Changes to a minibinder against a RelE/ParE family toxin

Target, a bacterial RelE/ParE family toxin from a type II toxin-antitoxin system: MTRRGDRVPRPADPDKWDLFAADNPAGEGWDSLCRSHPSAARAAFDAIQRDPRHRNQRQHPLKGSLGTRSIGGRPLPQWQYEATGGGRIWYCIDDDRHRIWITHAGAAHPKVTE

Starting binder, 66 residues: GLEELYEAIMELYRKFGGKMDAEELFKSFIRRNPEIFRKYMGNLSENDAFIYFGEELQKVEEELSQ

Folding the sequences together gives this model.
Amino acid sequence: MTRRGDRVPRPADPDKWDLFAADNPAGEGWDSLCRSHPSAARAAFDAIQRDPRHRNQRQHPLKGSLGTRSIGGRPLPQWQYEATGGGRIWYCIDDDRHRIWITHAGAAHPKVTE
Amino acid sequence: GLEELYEAIMELYRKFGGKMDAEELFKSFIRRNPEIFRKYMGNLSENDAFIYFGEELQKVEEELSQ
Repeated sequence: MTRRGDRVPRPADPDKWDLFAADNPAGEGWDSLCRSHPSAARAAFDAIQRDPRHRNQRQHPLKGSLGTRSIGGRPLPQWQYEATGGGRIWYCIDDDRHRIWITHAGAAHPKVTE
Repeated sequence: GLEELYEAIMELYRKFGGKMDAEELFKSFIRRNPEIFRKYMGNLSENDAFIYFGEELQKVEEELSQ
């Protein structure tokens, strides 16, 4: 029972996706993005969590060979979210588990294009 | 500049596209093209290098699938 002075709990959202790191390098990239661009990382997290299949200029499926990636032996669709400033987040959509697997997160473009 | 990277990826894709997934292609690219890898991706993390490779791979696939 929530009482006077208590923090009120955030209600569960059954449509909300859970975000996980697919491997240690992806987790390291995510942590680095959160440190360098915290507002952009939060915006990306919220957008992906709410609707991983939303399409716009920043959020769309990857093409060709990158359009799928194996997670736990299962081929899953892979998407890109372009964070502010040229950052990239790649993620797979796992409908069976209602889960998102972050496969890459980084803020830097290659040096030769700078 | 970037033309030599694109051409190296195109040559790899002509040999192994459809036979290897993108991660396998990336590992093969590094093994076959260590000087190009060092020149364009040597200072990048593995994840950032794979992203750069993947962006070029998408361009190659689009070119060759037409």

The site on the target comprised a strand surface (R69, R88, W90 and H104 to A107), helical residues (P25, A26, S65, L66) and loops (L62 to G64, H109, V112, T113). The starting binder faced it mainly with helix 4, with further contacts from helices 1 to 3 and a loop. All structures and binding effects described here were computed, and none was measured.

Each design was built on the best binder so far, called the template, and compared with it. Changes always refer to binder residues.

Design 1. I51V+Q58F altered helix 4, where I51 lay against target R88, W90 and H104, and Q58 touched target L66 and hydrogen-bonded to the K63 backbone. Applied to the starting binder, the pair yielded a looser predicted binder and was dropped. The variant could not be placed reliably. Valine may have underfilled its spot, and phenylalanine could not supply glutamine's hydrogen bond.

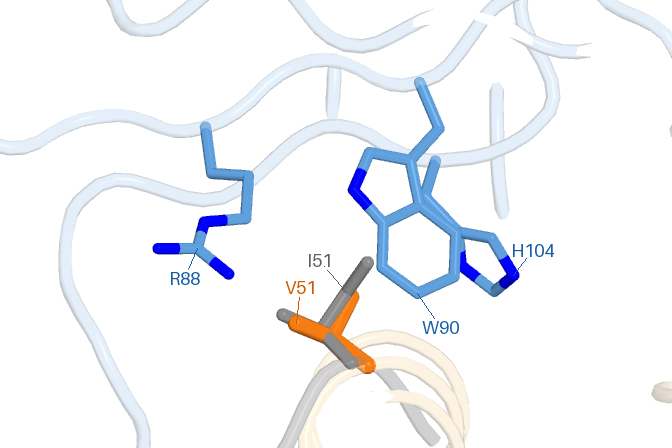
I51V beside target R88, W90 and H104, with the old side chain gray, the new one orange and target residues blue. Here and below, any dashes link polar atoms that lie close in one sampled model; only those that persist from model to model count as bonds in the text.

Design 2. L2H+I51Y replaced the helix 1 leucine that touched target V112 and the isoleucine on target R88, W90 and H104. The changes were expected to weaken binding and were not kept. No dependable complex emerged. Tyrosine may have been too bulky, or histidine too polar a partner for valine.

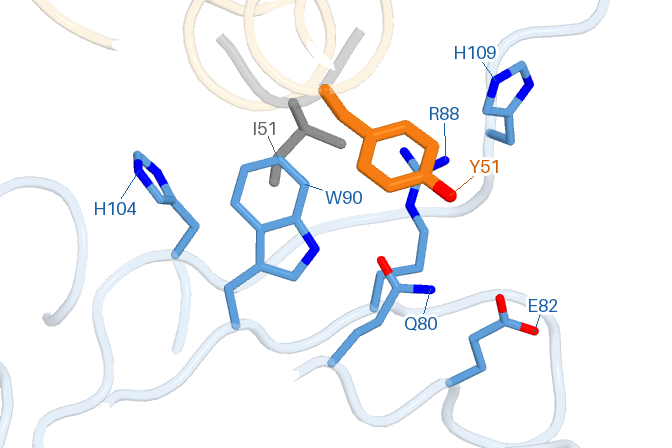
I51Y with nearby target residues including R88, W90, H104 and H109.

Design 3. N47L+E55K changed two helix 4 residues: N47 rested against target H104, and E55 formed a salt bridge with target R88. This variant was predicted to bind more loosely, so the template stayed. Its position was uncertain, but lysine plausibly turned attraction to the arginine into repulsion.

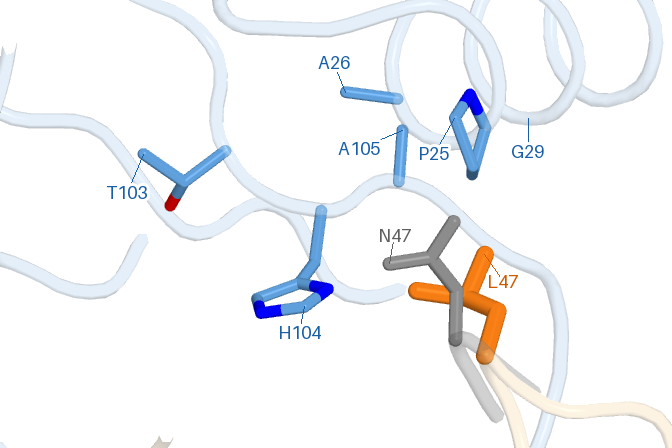
N47L with nearby target residues including P25, T103 and H104.

Design 4. E55K+L57I reversed the charge facing target R88 and altered a helix 4 leucine that only grazed target S65. Given these changes, the variant was expected to fall short of the template, and it was set aside. Its contacts could not be assigned. E55K, shared with design 3, was the likelier cause, though it was not tested alone.

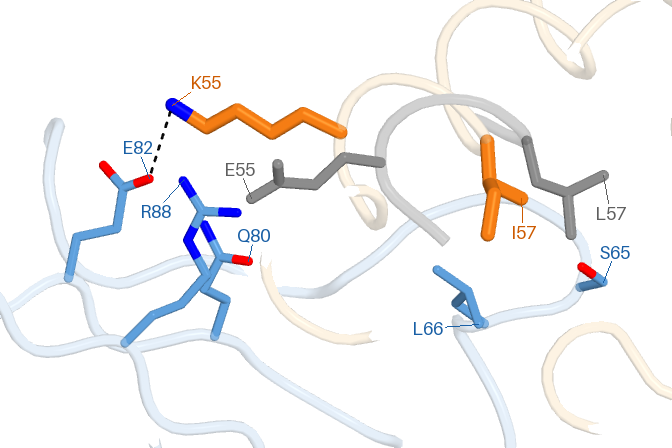
E55K+L57I with target S65, L66, Q80, E82 and R88.

Design 5. A22E+Q58I changed two neighbours of target L66: A22 in helix 2, and Q58, which also bonded to the target K63 backbone. With this pair, predicted binding weakened, and the template stood. No clear binding mode was found. A charge beside leucine or the loss of glutamine's hydrogen bond could have been responsible.

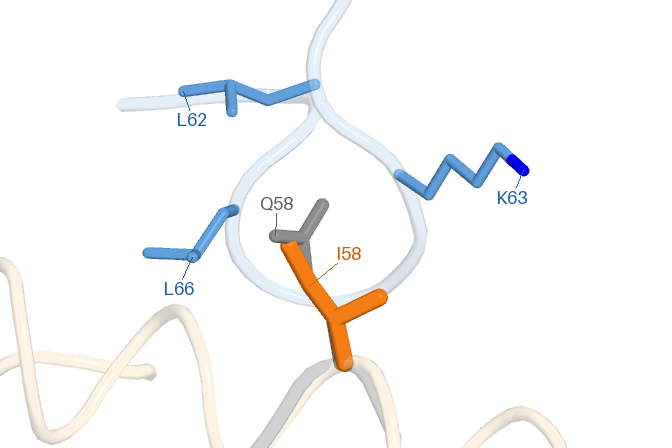
Q58I, overlaid on the template's pose, with target L62, K63 and L66.

Design 6. E23F+E61D replaced E23 in helix 2, salt-bridged to target R69, and E61 in helix 4, which touched target G64 and hydrogen-bonded to the S65 side chain and backbone. The pair yielded a looser binder in the prediction and was dropped. Placement was unreliable. Phenylalanine removed a charge, and the shorter aspartate may not have reached the serine.

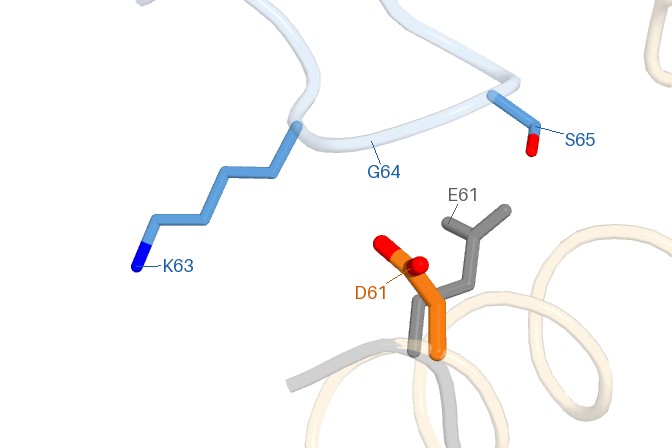
E61D with target K63, G64 and S65.

Design 7. G1S+D48E changed the first residue, which had no stable target contact, and D48 in helix 4, which brushed target G106 and A108. The pair was expected to improve binding and became the template. S1 remained free, while E48 lightly touched target S32 and A105 to A108, and binder I51 gained contact with target A105. Glutamate's longer reach may have helped, although the two changes were not separated.

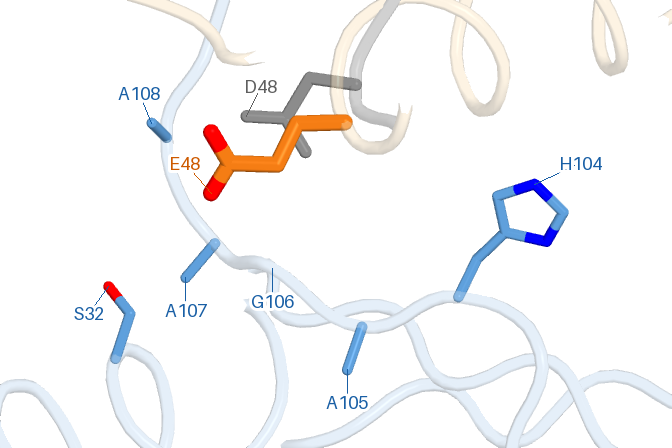
D48E with target S32 and H104 to A108.

Design 8. E23R alone replaced the glutamate that paired with target R69 and, in this template, hydrogen-bonded to target H104. The variant was modelled as binding more loosely and was not kept. It had no well-defined placement, probably because one arginine now faced another where a salt bridge had been.

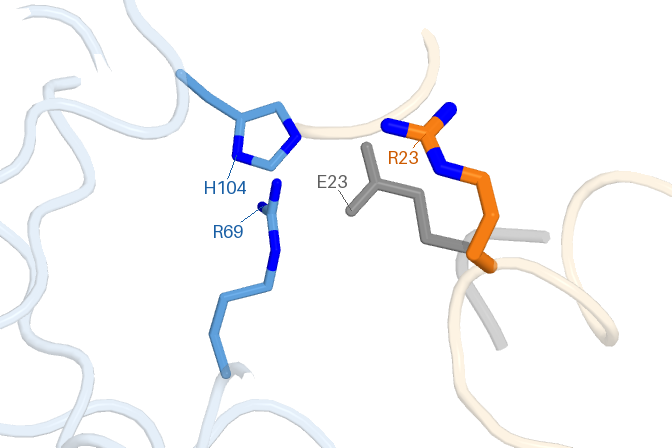
E23R with target R69 and H104.

Design 9. Y40V+F50S removed two aromatic rings. Y40 in helix 3 skimmed target P110 to V112, and F50 in helix 4 sat against target L66, W90 and H104. Given both changes, the variant was expected to fall far short of the template and was discarded. No trustworthy complex formed. A small polar serine probably left the hydrophobic surface around target W90 uncovered, though Y40V may have contributed.

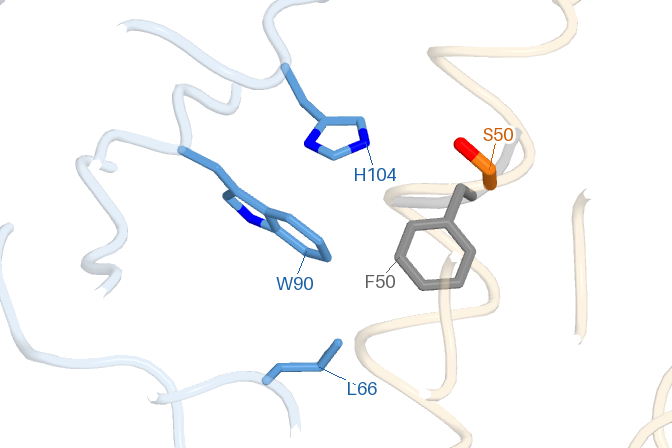
F50S, overlaid on the template's pose, with target L66, W90 and H104.

Design 10. N43W+E62D changed loop residue N43, which touched target K111 and bonded to the H109 backbone, and E62 in helix 4, salt-bridged to target K63. With these changes, computed binding weakened sharply, and the template stayed. New contacts could not be established. Tryptophan may have crowded the target loop, or aspartate may have been a poor substitute in the helix.

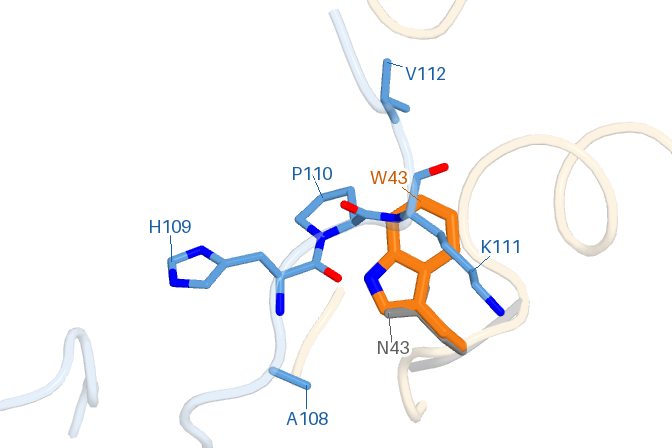
N43W, overlaid on the template's pose, with target A108 to V112.

Design 11. N47S+I51M altered helix 4. N47 touched target P25 and hydrogen-bonded to H104 and the T103 backbone, while I51 covered target R88, W90, H104 and A105. The pair yielded a tighter predicted binder and became the template. M51 kept the same partners, and S47 touched target H104 and bonded to the P25 backbone. Binder E46 met target P25, E48 bonded to the target A107 backbone, and E55 bonded to target H109, while E62 lost its salt bridge. A smaller residue at 47 and a flexible one at 51 may together have let the helix settle better.

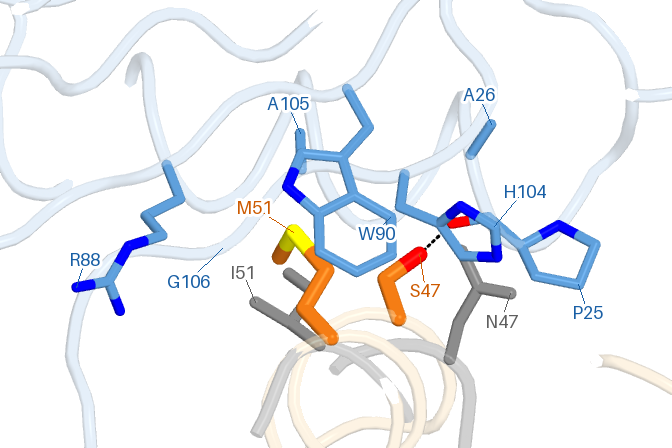
N47S+I51M with target residues including P25, R88, W90 and H104.

Design 12. F50M alone replaced the ring lying against target L66, W90 and H104. It was expected to improve binding and was carried forward. M50 retained target W90 and H104 but not L66, and binder E23 regained a hydrogen bond to target H104. Binder L44 and Y52 lost contact with target P110, and S47 lost its backbone bond. Methionine may have fitted the strand surface more easily, but the contacts alone did not explain the gain.

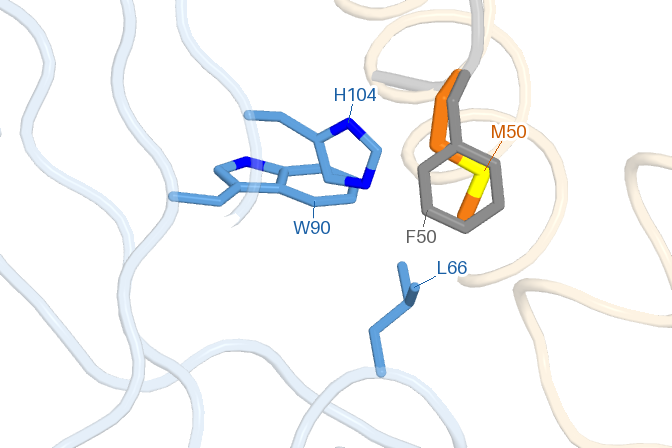
F50M with target L66, W90 and H104.

Design 13. L2Y replaced the helix 1 leucine resting on target V112. The variant was predicted to bind about as well as the template, which was retained. Y2 only brushed target V112 and E114. Binder S1 reached target E114 and binder L44 reached target H109, while E55 lost its bond to that histidine. These gains and losses may have cancelled.

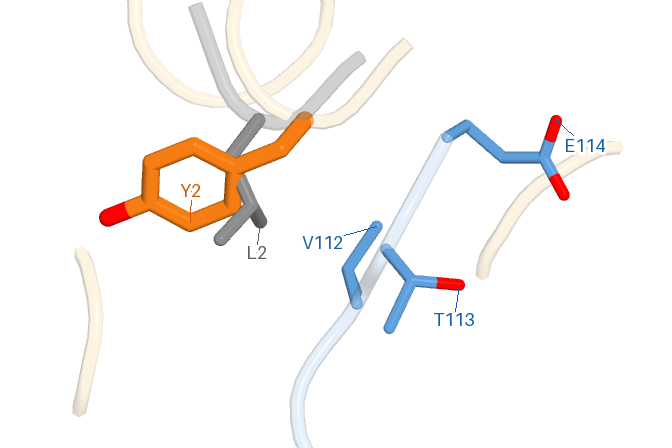
L2Y with target V112, T113 and E114.

Design 14. K19I+E62D changed a loop residue and a helix 4 residue, neither in lasting contact with the target. Given this pair, the variant was expected to fall far below the template and was dropped. Neither new residue engaged the target. Binder S47 gained a bond to the target A105 backbone, and L2 left target V112, which hardly explained so large a loss. E62D also appeared in design 10, so aspartate's lower helix propensity was one possible cause.

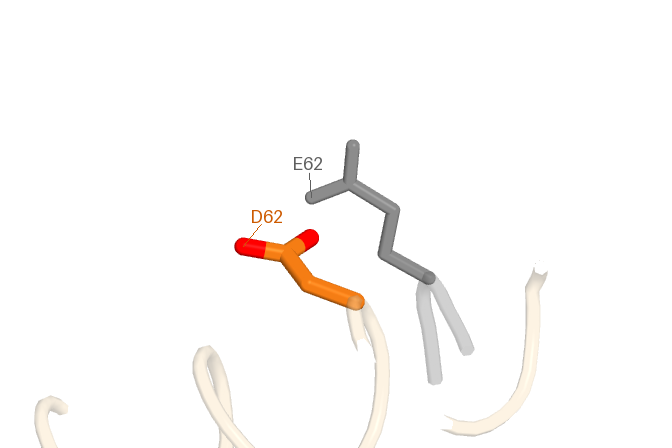
E62D, with no target residue close enough to be drawn.

Design 15. M51A+E55P replaced the methionine on target R88, W90, H104 and A105 and the glutamate bonded to target R88 and H109. With both changes, predicted binding weakened greatly, and the template stood. The binder found no reliable position. Alanine probably left a gap, while proline removed the charge and may have distorted helix 4.

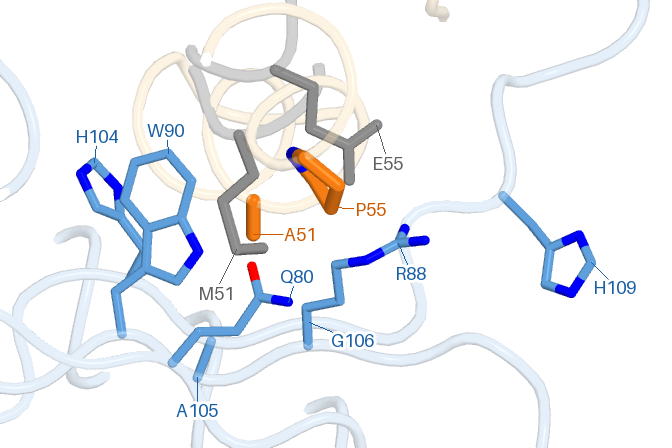
M51A+E55P with target residues including R88, W90, H104 and H109.

Design 16. E46T+M51K changed E46 in helix 4, which touched target P25, and the methionine over target R88, W90, H104 and A105. The pair yielded a far looser modelled binder and was not kept. The arrangement of the complex was uncertain. Lysine probably put a positive charge on a largely nonpolar patch next to target R88.

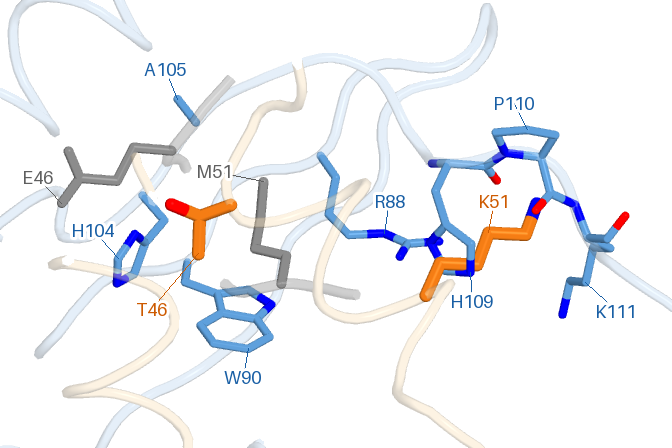
E46T+M51K, overlaid on the template's pose, with target residues including R88, W90 and H104.

Design 17. E46Y+E61T replaced the glutamates that met target P25 and target G64 and S65, respectively. The changes were expected to weaken binding greatly and were discarded. Y46 still touched target P25, but T61 had no stable partner, the binder shifted, and L2 left target V112. Losing the hydrogen bonds to target S65 may have released that end of helix 4.

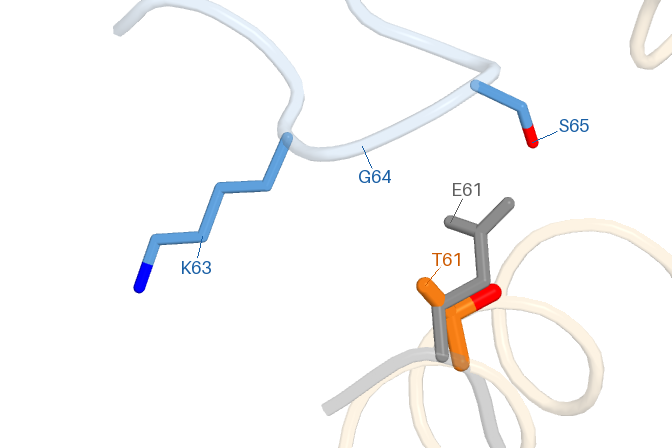
E61T with target K63, G64 and S65.

Design 18. Y52N+E61V changed Y52 in helix 4, which leaned on target H109, and the glutamate bonded to target S65. This variant was predicted to bind far more loosely, so the template stayed. N52 hydrogen-bonded to target R88, V61 made no lasting contact, and binder E55 lost its bond to target H109. As in designs 6 and 17, replacing E61 was a likely cause, though not an isolated one.

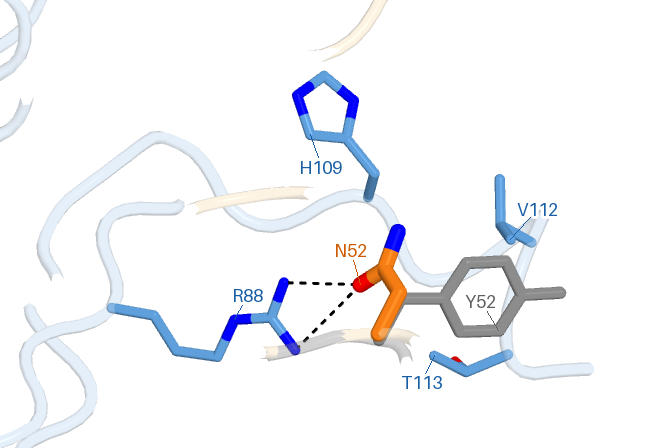
Y52N with target R88, H109, V112 and T113.

Design 19. M50H+E55S replaced the methionine against target W90 and H104 and the glutamate paired with target R88 and H109. Given these changes, the variant was expected to fall far short of the template and was dropped. No credible placement emerged. Serine could not form the salt bridge, and histidine may have been too polar beside the tryptophan.

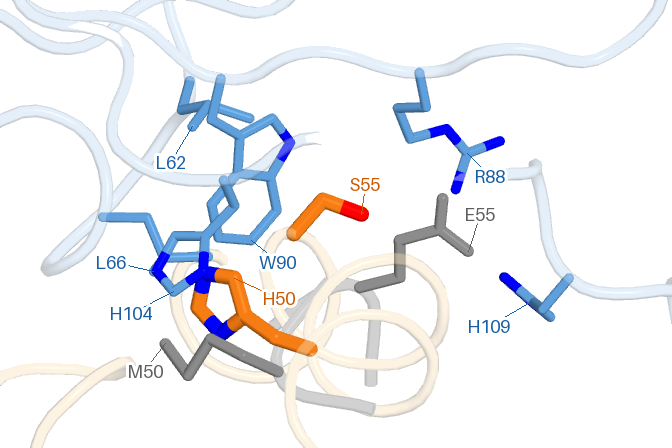
M50H+E55S, overlaid on the template's pose, with target residues including R88, W90, H104 and H109.

The best binder was design 12, carrying G1S+N47S+D48E+F50M+I51M. It was predicted to bind far better than the starting binder, with a confidently modelled interface.

Final sequence: SLEELYEAIMELYRKFGGKMDAEELFKSFIRRNPEIFRKYMGNLSESEAMMYFGEELQKVEEELSQ

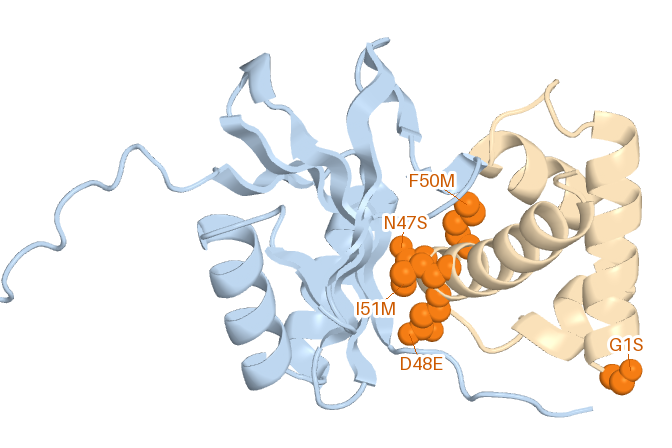
The final complex, with the target pale blue, the binder pale orange and side chains that differ from the start as orange spheres.

Overall, the predictions favored a helix 4 with sizeable, flexible hydrophobic side chains at binder positions 50 and 51, over target W90 and H104. Methionine did best at both, although only F50M was tested alone. Around this centre they favored glutamates: E23 for target R69 and H104, E55 for target R88 and H109, and E61 for target S65. Binder Q58 supplied a hydrogen bond to the target K63 backbone, and the small A22 sat beside target L66. A small serine at 47 and a glutamate at 48, reaching the target A107 backbone, each arrived in a favorable pair, while position 2 accepted leucine or tyrosine.

The predictions disfavored positive charge at binder positions 23, 51 and 55, near the target's arginines. They also went against designs with polar residues at 50, smaller or aromatic residues at 51, hydrophobic residues at 58, shorter side chains at 61 or 62, or proline within helix 4. Apart from E23R, these cautions came from paired changes, so the share due to each position remained an inference.